# Side-chain swaps in a minibinder against glycine cleavage system protein H

The target was glycine cleavage system protein H from a Gammaproteobacteria bacterium.

Target sequence: MPDRHSWLPSDRVYDSESYLWVKSEPDTEYLQVGIGSPAVESLGELAYLTLAEPGSQVVRGQSVGSMEAAKMTGDIVSPVSGTIVNRNESALENPRMVSTDPYGAGWLLAIEPLSWTTESSQLHDSDSLFELLPVDLRGQHNDA

Starting binder: SELERYIKKFENKLKQFEVLIEMFEEAKKSGSIELFKNFVRGSKVWLKLFSNFLKKFEKFLNQ

All structures and binding effects described here were computed, and none was measured in an experiment.

## Design 1: R41D

R41D was predicted to reduce affinity sharply compared with the starting binder, which remained the incumbent, or best design so far. On the binder's second helix, Arg41 had rested against target Val13 and hydrogen-bonded to the backbone of Ser120 and Leu123. Aspartate is shorter and cannot donate such bonds, which may explain why the variant had no reliable placement.

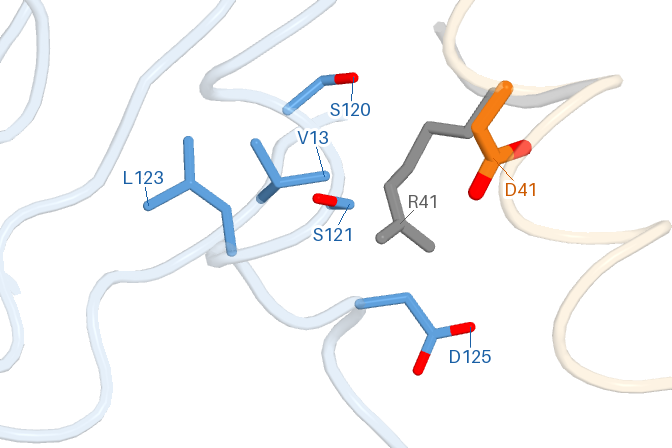
R41D overlaid on the earlier pose near target Val13, Ser120 and Leu123, with the old side chain gray, the new one orange and target residues blue. Dashes in these pictures mark polar contacts in a single prediction; the text counts only contacts that most of the models share.

## Design 2: M23R

M23R was strongly favorable for predicted binding and gave a new incumbent. Met23, on the binder's first helix, had only grazed target Thr117 and Ser120. Arginine hydrogen-bonded to the Thr117 backbone and to Ser120, and lay against Ser121, suggesting that this polar patch suited a long hydrogen-bond donor. Binder Arg41 meanwhile gained contact with target Asp125 and lost its bond to Leu123.

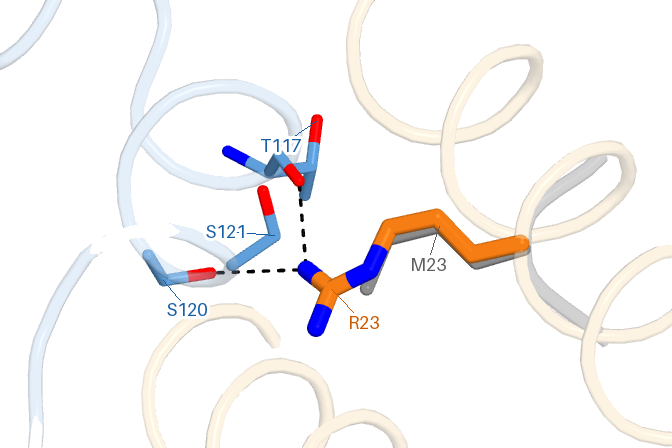
M23R beside target Thr117, Ser120 and Ser121.

## Design 3: N12F, L20S and L49N

After N12F, L20S and L49N, the binder showed a large loss in computed affinity, and the swaps were dropped. Binder Asn12 had hydrogen-bonded to the target's Leu114 backbone, Leu20 had touched target Thr117, and Leu49 had nestled among target Glu29, Tyr30, Leu31 and Pro113. No convincing complex emerged. Losing the amide or either nonpolar side chain could have been responsible.

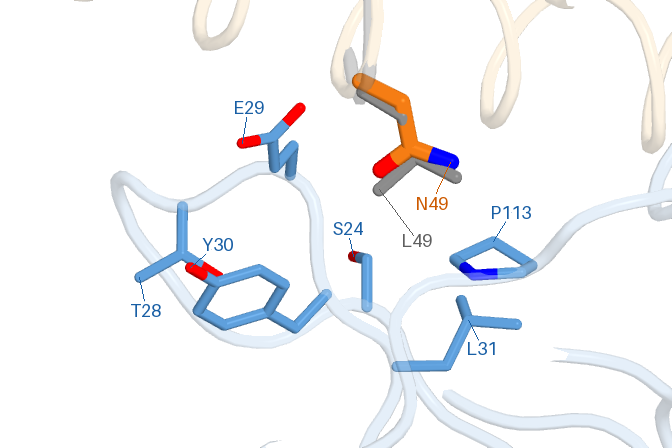
L49N overlaid on the earlier pose near target Glu29, Tyr30, Leu31 and Pro113.

## Design 4: N38A

With N38A, the binder was expected to bind less readily, so the incumbent stayed. Asn38, on the binder's second helix, had merely brushed target Ser120, Ser121 and Leu123, and alanine brushed only Ser121. The cost may have been indirect: binder Arg23 lost its contacts with target Ser120 and Ser121, and binder Arg41 left target Val13, although each arginine gained a bond to the target's backbone.

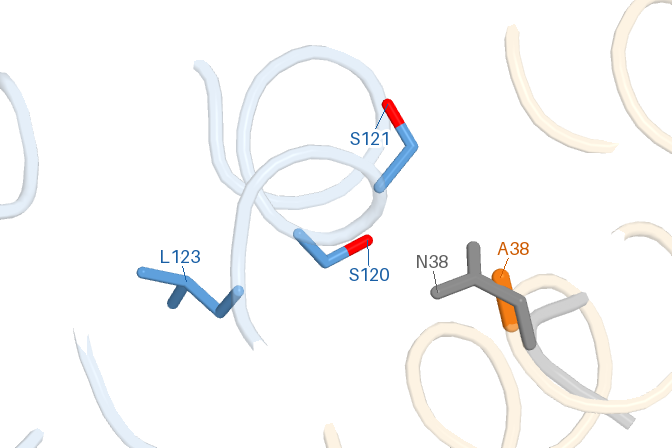
N38A beside target Ser120, Ser121 and Leu123.

## Design 5: G42D

G42D was predicted to enhance affinity, and it joined M23R in the incumbent. Gly42, on the binder's second helix, had hydrogen-bonded through its backbone to target Trp116. Aspartate kept that bond and added packing and a hydrogen bond with target Ser120, whose hydroxyl is a natural partner for a carboxylate.

Binder Arg41 also regained bonds to the target backbone at Ser120 and Leu123. These gains apparently outweighed the loss of its salt bridge with target Asp125 and of binder Gln16's bond to the target's Trp116 backbone.

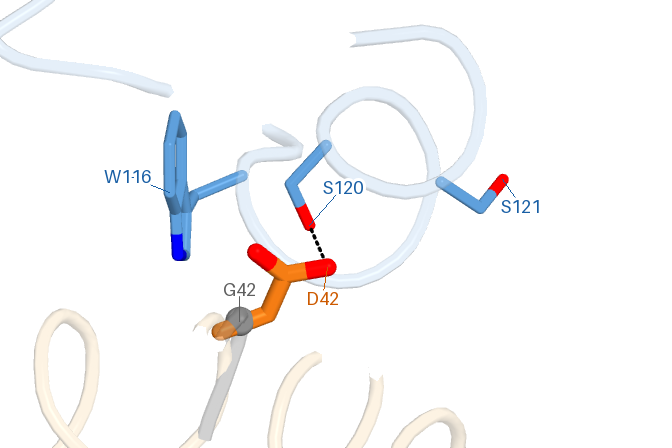
G42D beside target Trp116, Ser120 and Ser121.

## Design 6: D42E

D42E was highly unfavorable for modelled binding and was discarded. Glutamate kept the charge and the contacts with target Trp116 and Ser120. However, binder Arg23 lost its hold on target Ser120 and Ser121, and binder Arg41 lost its bond to the Ser120 backbone. The extra methylene probably disturbed both arginines, a reminder to inspect a swap's neighbors.

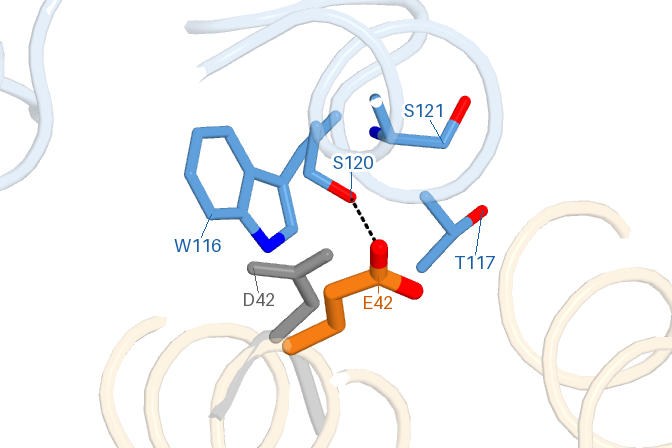
D42E beside target Trp116, Thr117, Ser120 and Ser121.

## Design 7: E26K

After E26K, predicted affinity was roughly level with that of the incumbent, which was retained. Neither glutamate nor lysine made lasting contact with the target from this first-helix position, which probably explains why charge reversal was tolerated. Binder Lys56 lost its hydrogen bond to target Tyr30 at no evident cost.

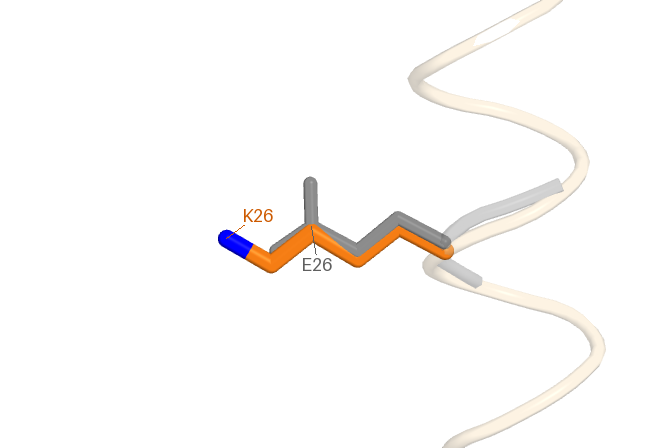
E26K, with no target residue near enough to draw.

## Design 8: D42Q

Carrying D42Q, the binder was expected to bind far less readily, and aspartate stayed. Glutamine preserved the backbone bond to target Trp116 and still touched Ser120, but no longer hydrogen-bonded to it. Binder Arg23 also lost its contacts with target Thr117, Ser120 and Ser121. As with glutamate, a longer side chain seemed to unsettle this arginine.

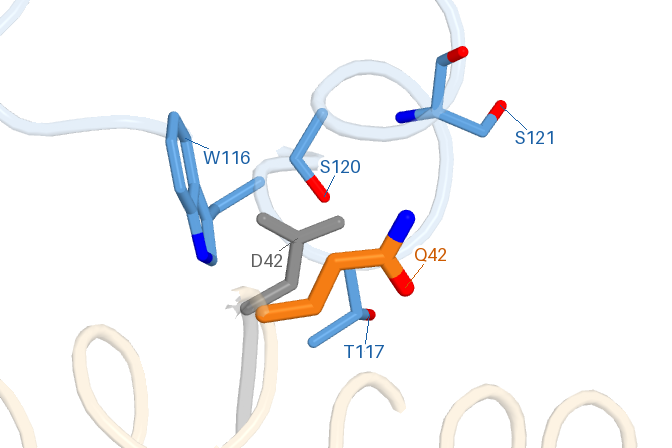
D42Q beside target Trp116, Thr117, Ser120 and Ser121.

## Design 9: Q16F

Q16F was predicted to reduce affinity greatly and was not kept. Gln16, on the binder's first helix, had hydrogen-bonded to the target's Leu114 backbone and had both touched and bonded to Thr117. The variant docked differently, with phenylalanine against target Gln57, Val58, Val59, Gly82 and Leu114. A ring cannot replace an amide's hydrogen bonds, so the swap may have removed an anchor for the original orientation.

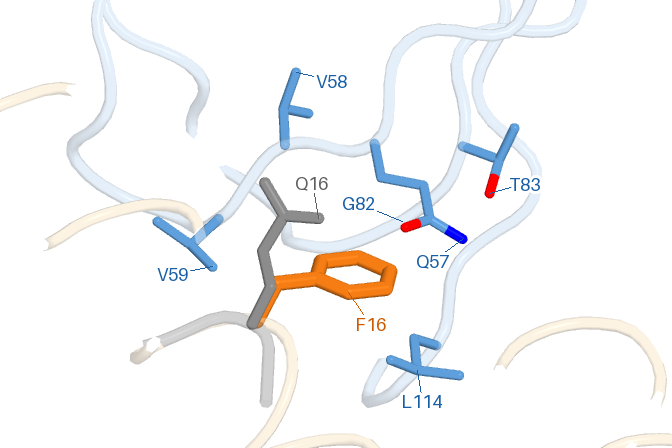
Q16F, with the old binder overlaid on the new pose, near target Gln57, Val58, Val59, Gly82 and Leu114.

## Design 10: F53K

F53K was very unfavorable for computed binding, leaving the incumbent in place. Phe53, on the binder's second helix, had leaned against target Glu29. Lysine might look like a good partner for that acid, yet no dependable binding mode was found. The ring's broad nonpolar face perhaps mattered more than an opposite charge.

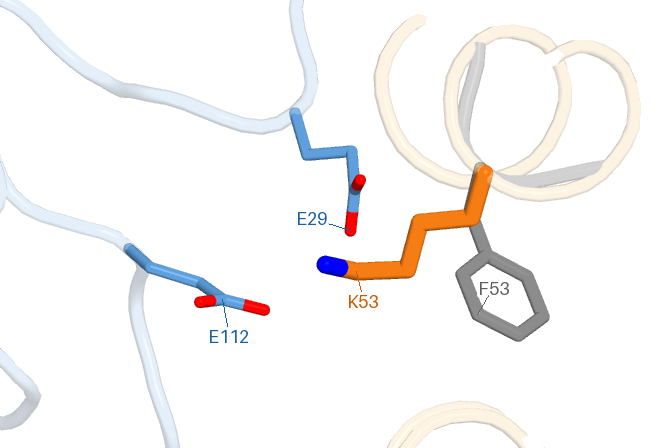
F53K overlaid on the earlier pose near target Glu29 and Glu112.

## Design 11: Q16L, V19Y and V45H

After Q16L, V19Y and V45H, modelled affinity fell far below the incumbent's, and none was adopted. Binder Gln16 had bonded to target Leu114 and Thr117, while Val19 had touched target Thr117 and Thr118, and Val45 target Trp116. The variant could not be placed with confidence. Removing the amide or crowding either valine site could explain this, but the effects were not separated.

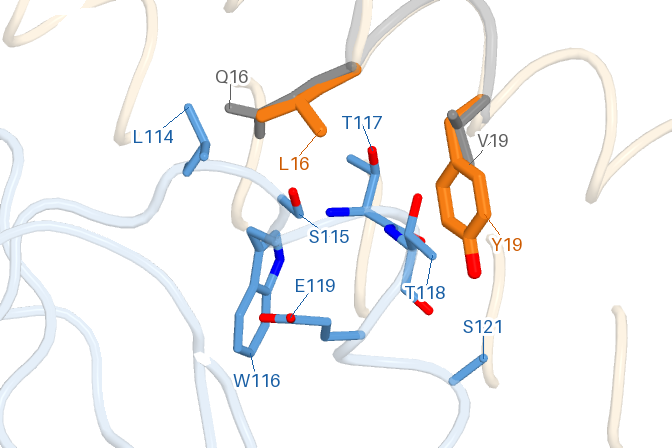
Q16L and V19Y overlaid on the earlier pose near target Leu114, Trp116, Thr117 and Thr118.

## Design 12: K9F

With K9F, the binder was predicted to engage the target much less readily, so lysine remained. Lys9, on the binder's first helix, had formed a salt bridge with target Glu112. Phenylalanine yielded no trustworthy pose, plausibly because it offered that acid no charged partner.

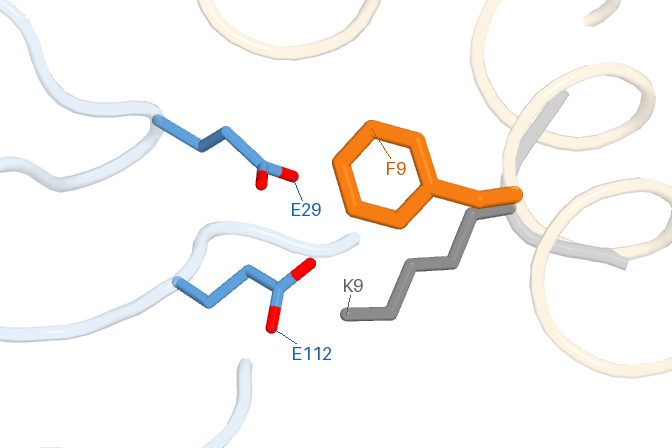
K9F overlaid on the earlier pose near target Glu29 and Glu112.

## Design 13: F53R

F53R was predicted to weaken affinity severely and was rejected. In place of binder Phe53's packing against target Glu29, there was no well-defined complex. Arginine thus echoed lysine, strengthening the inference that a flexible cation was a poor substitute for this ring.

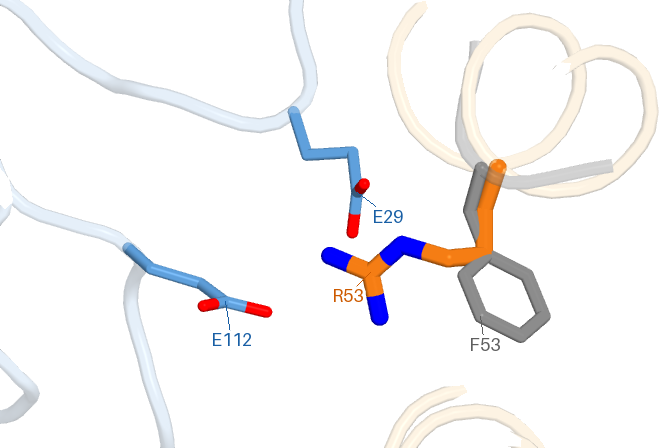
F53R overlaid on the earlier pose near target Glu29 and Glu112.

## Design 14: D42L

D42L was strongly unfavorable for predicted binding, and the incumbent held. Binder Asp42 had hydrogen-bonded to target Ser120, whereas leucine left the binder's placement uncertain. A bulkier, nonpolar side chain probably fitted badly at this polar spot.

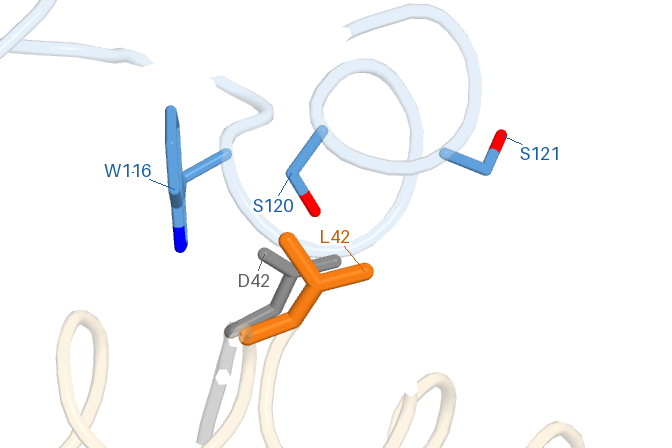
D42L beside target Trp116, Ser120 and Ser121.

## Design 15: K56E

After K56E, the binder showed a steep loss in computed affinity, and the swap was set aside. Lys56, on the binder's second helix, had made a salt bridge with target Glu29 and a hydrogen bond to Tyr30. Glutamate produced no credible docking. Since the Tyr30 bond had vanished harmlessly with E26K, turning attraction to Glu29 into repulsion was the likelier cause.

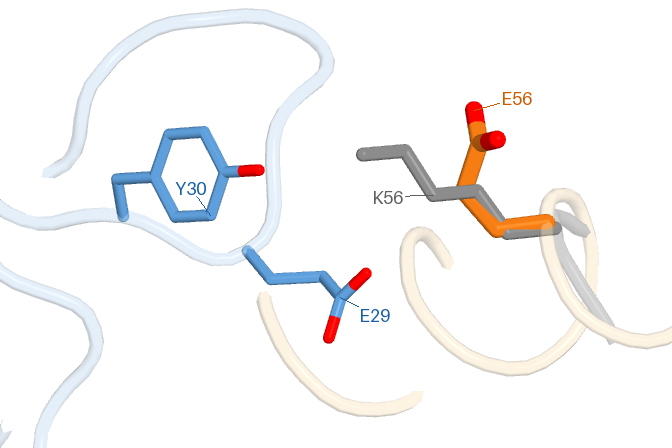
K56E overlaid on the earlier pose near target Glu29 and Tyr30.

## Design 16: R23P

Bearing R23P, the binder was expected to bind far less readily, so arginine was kept. Binder Arg23 had engaged target Thr117, Ser120 and Ser121, but with proline no clear pose appeared. Proline cannot donate hydrogen bonds and may also have distorted the first helix.

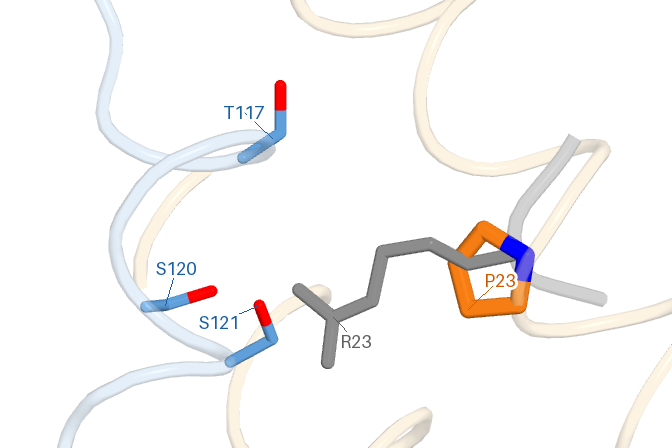
R23P beside target Thr117, Ser120 and Ser121.

## Design 17: Y6F, K13Y and W46Y

Y6F, K13Y and W46Y together were predicted to enhance affinity, and all entered the incumbent. Binder position 6 had no persistent target contact before or after. Lys13 had also lacked one in the previous incumbent, whereas Tyr13 hydrogen-bonded to target Glu29. On the binder's second helix, Tyr46 lay against target Thr117 as tryptophan had.

Binder Lys9 gained a salt bridge with target Glu29, and binder Gln16 added contact with target Ser115 and a bond to the Trp116 backbone. Binder Leu49 lost contact with target Leu31 and Pro113, and binder Lys56 its bond to target Tyr30. The added polar contacts may have driven the gain, but no single swap could be credited.

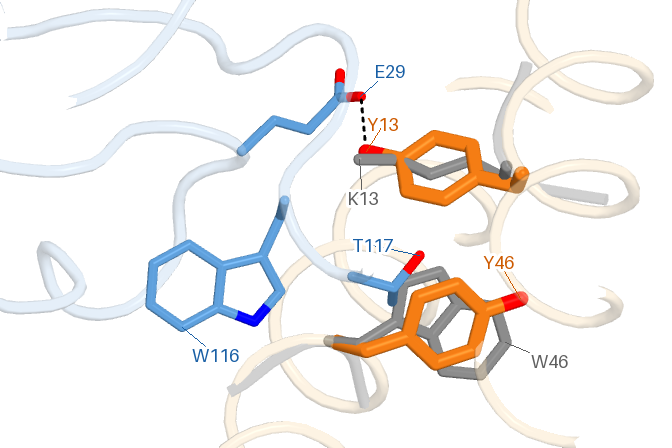
W46Y and K13Y beside target Glu29, Trp116 and Thr117.

## What this target wanted from a binder

Design 17 was the best overall, with far better predicted binding than the start. It carried Y6F, K13Y, M23R, G42D and W46Y.

Final binder: SELERFIKKFENYLKQFEVLIERFEEAKKSGSIELFKNFVRDSKVYLKLFSNFLKKFEKFLNQ

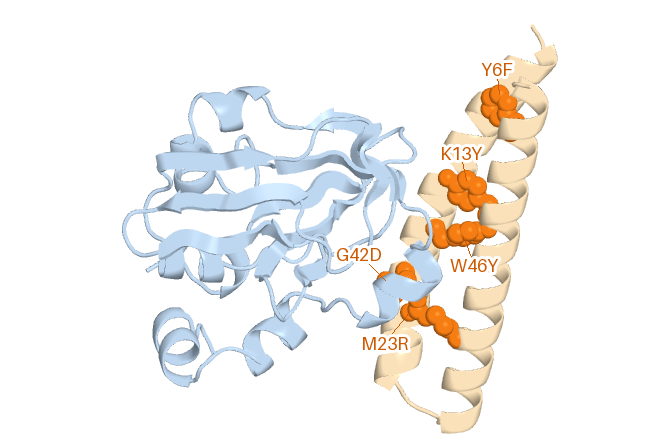
The final complex, with the target pale blue, the binder pale orange and side chains changed from the start as orange spheres.

The predictions favored hydrogen bonding along the target's Leu114 to Leu123 stretch, much of it to backbone. The binder supplied this through amides at positions 12 and 16, arginines at 23 and 41, and a short aspartate at 42, with Asn38 preferred over alanine nearby. Facing target Glu29 and Glu112, they favored binder lysines at 9 and 56 and a phenylalanine at 53. Binder Val19, Leu20, Val45, Tyr46 and Leu49 provided packing, and Tyr13 a further hydrogen bond, although these positions were changed only in combination.

The swaps to avoid in the binder, by these predictions, were charge reversal at 41 or 56, phenylalanine at 9 or 16, a cation at 53, proline at 23, and side chains larger than aspartate at 42.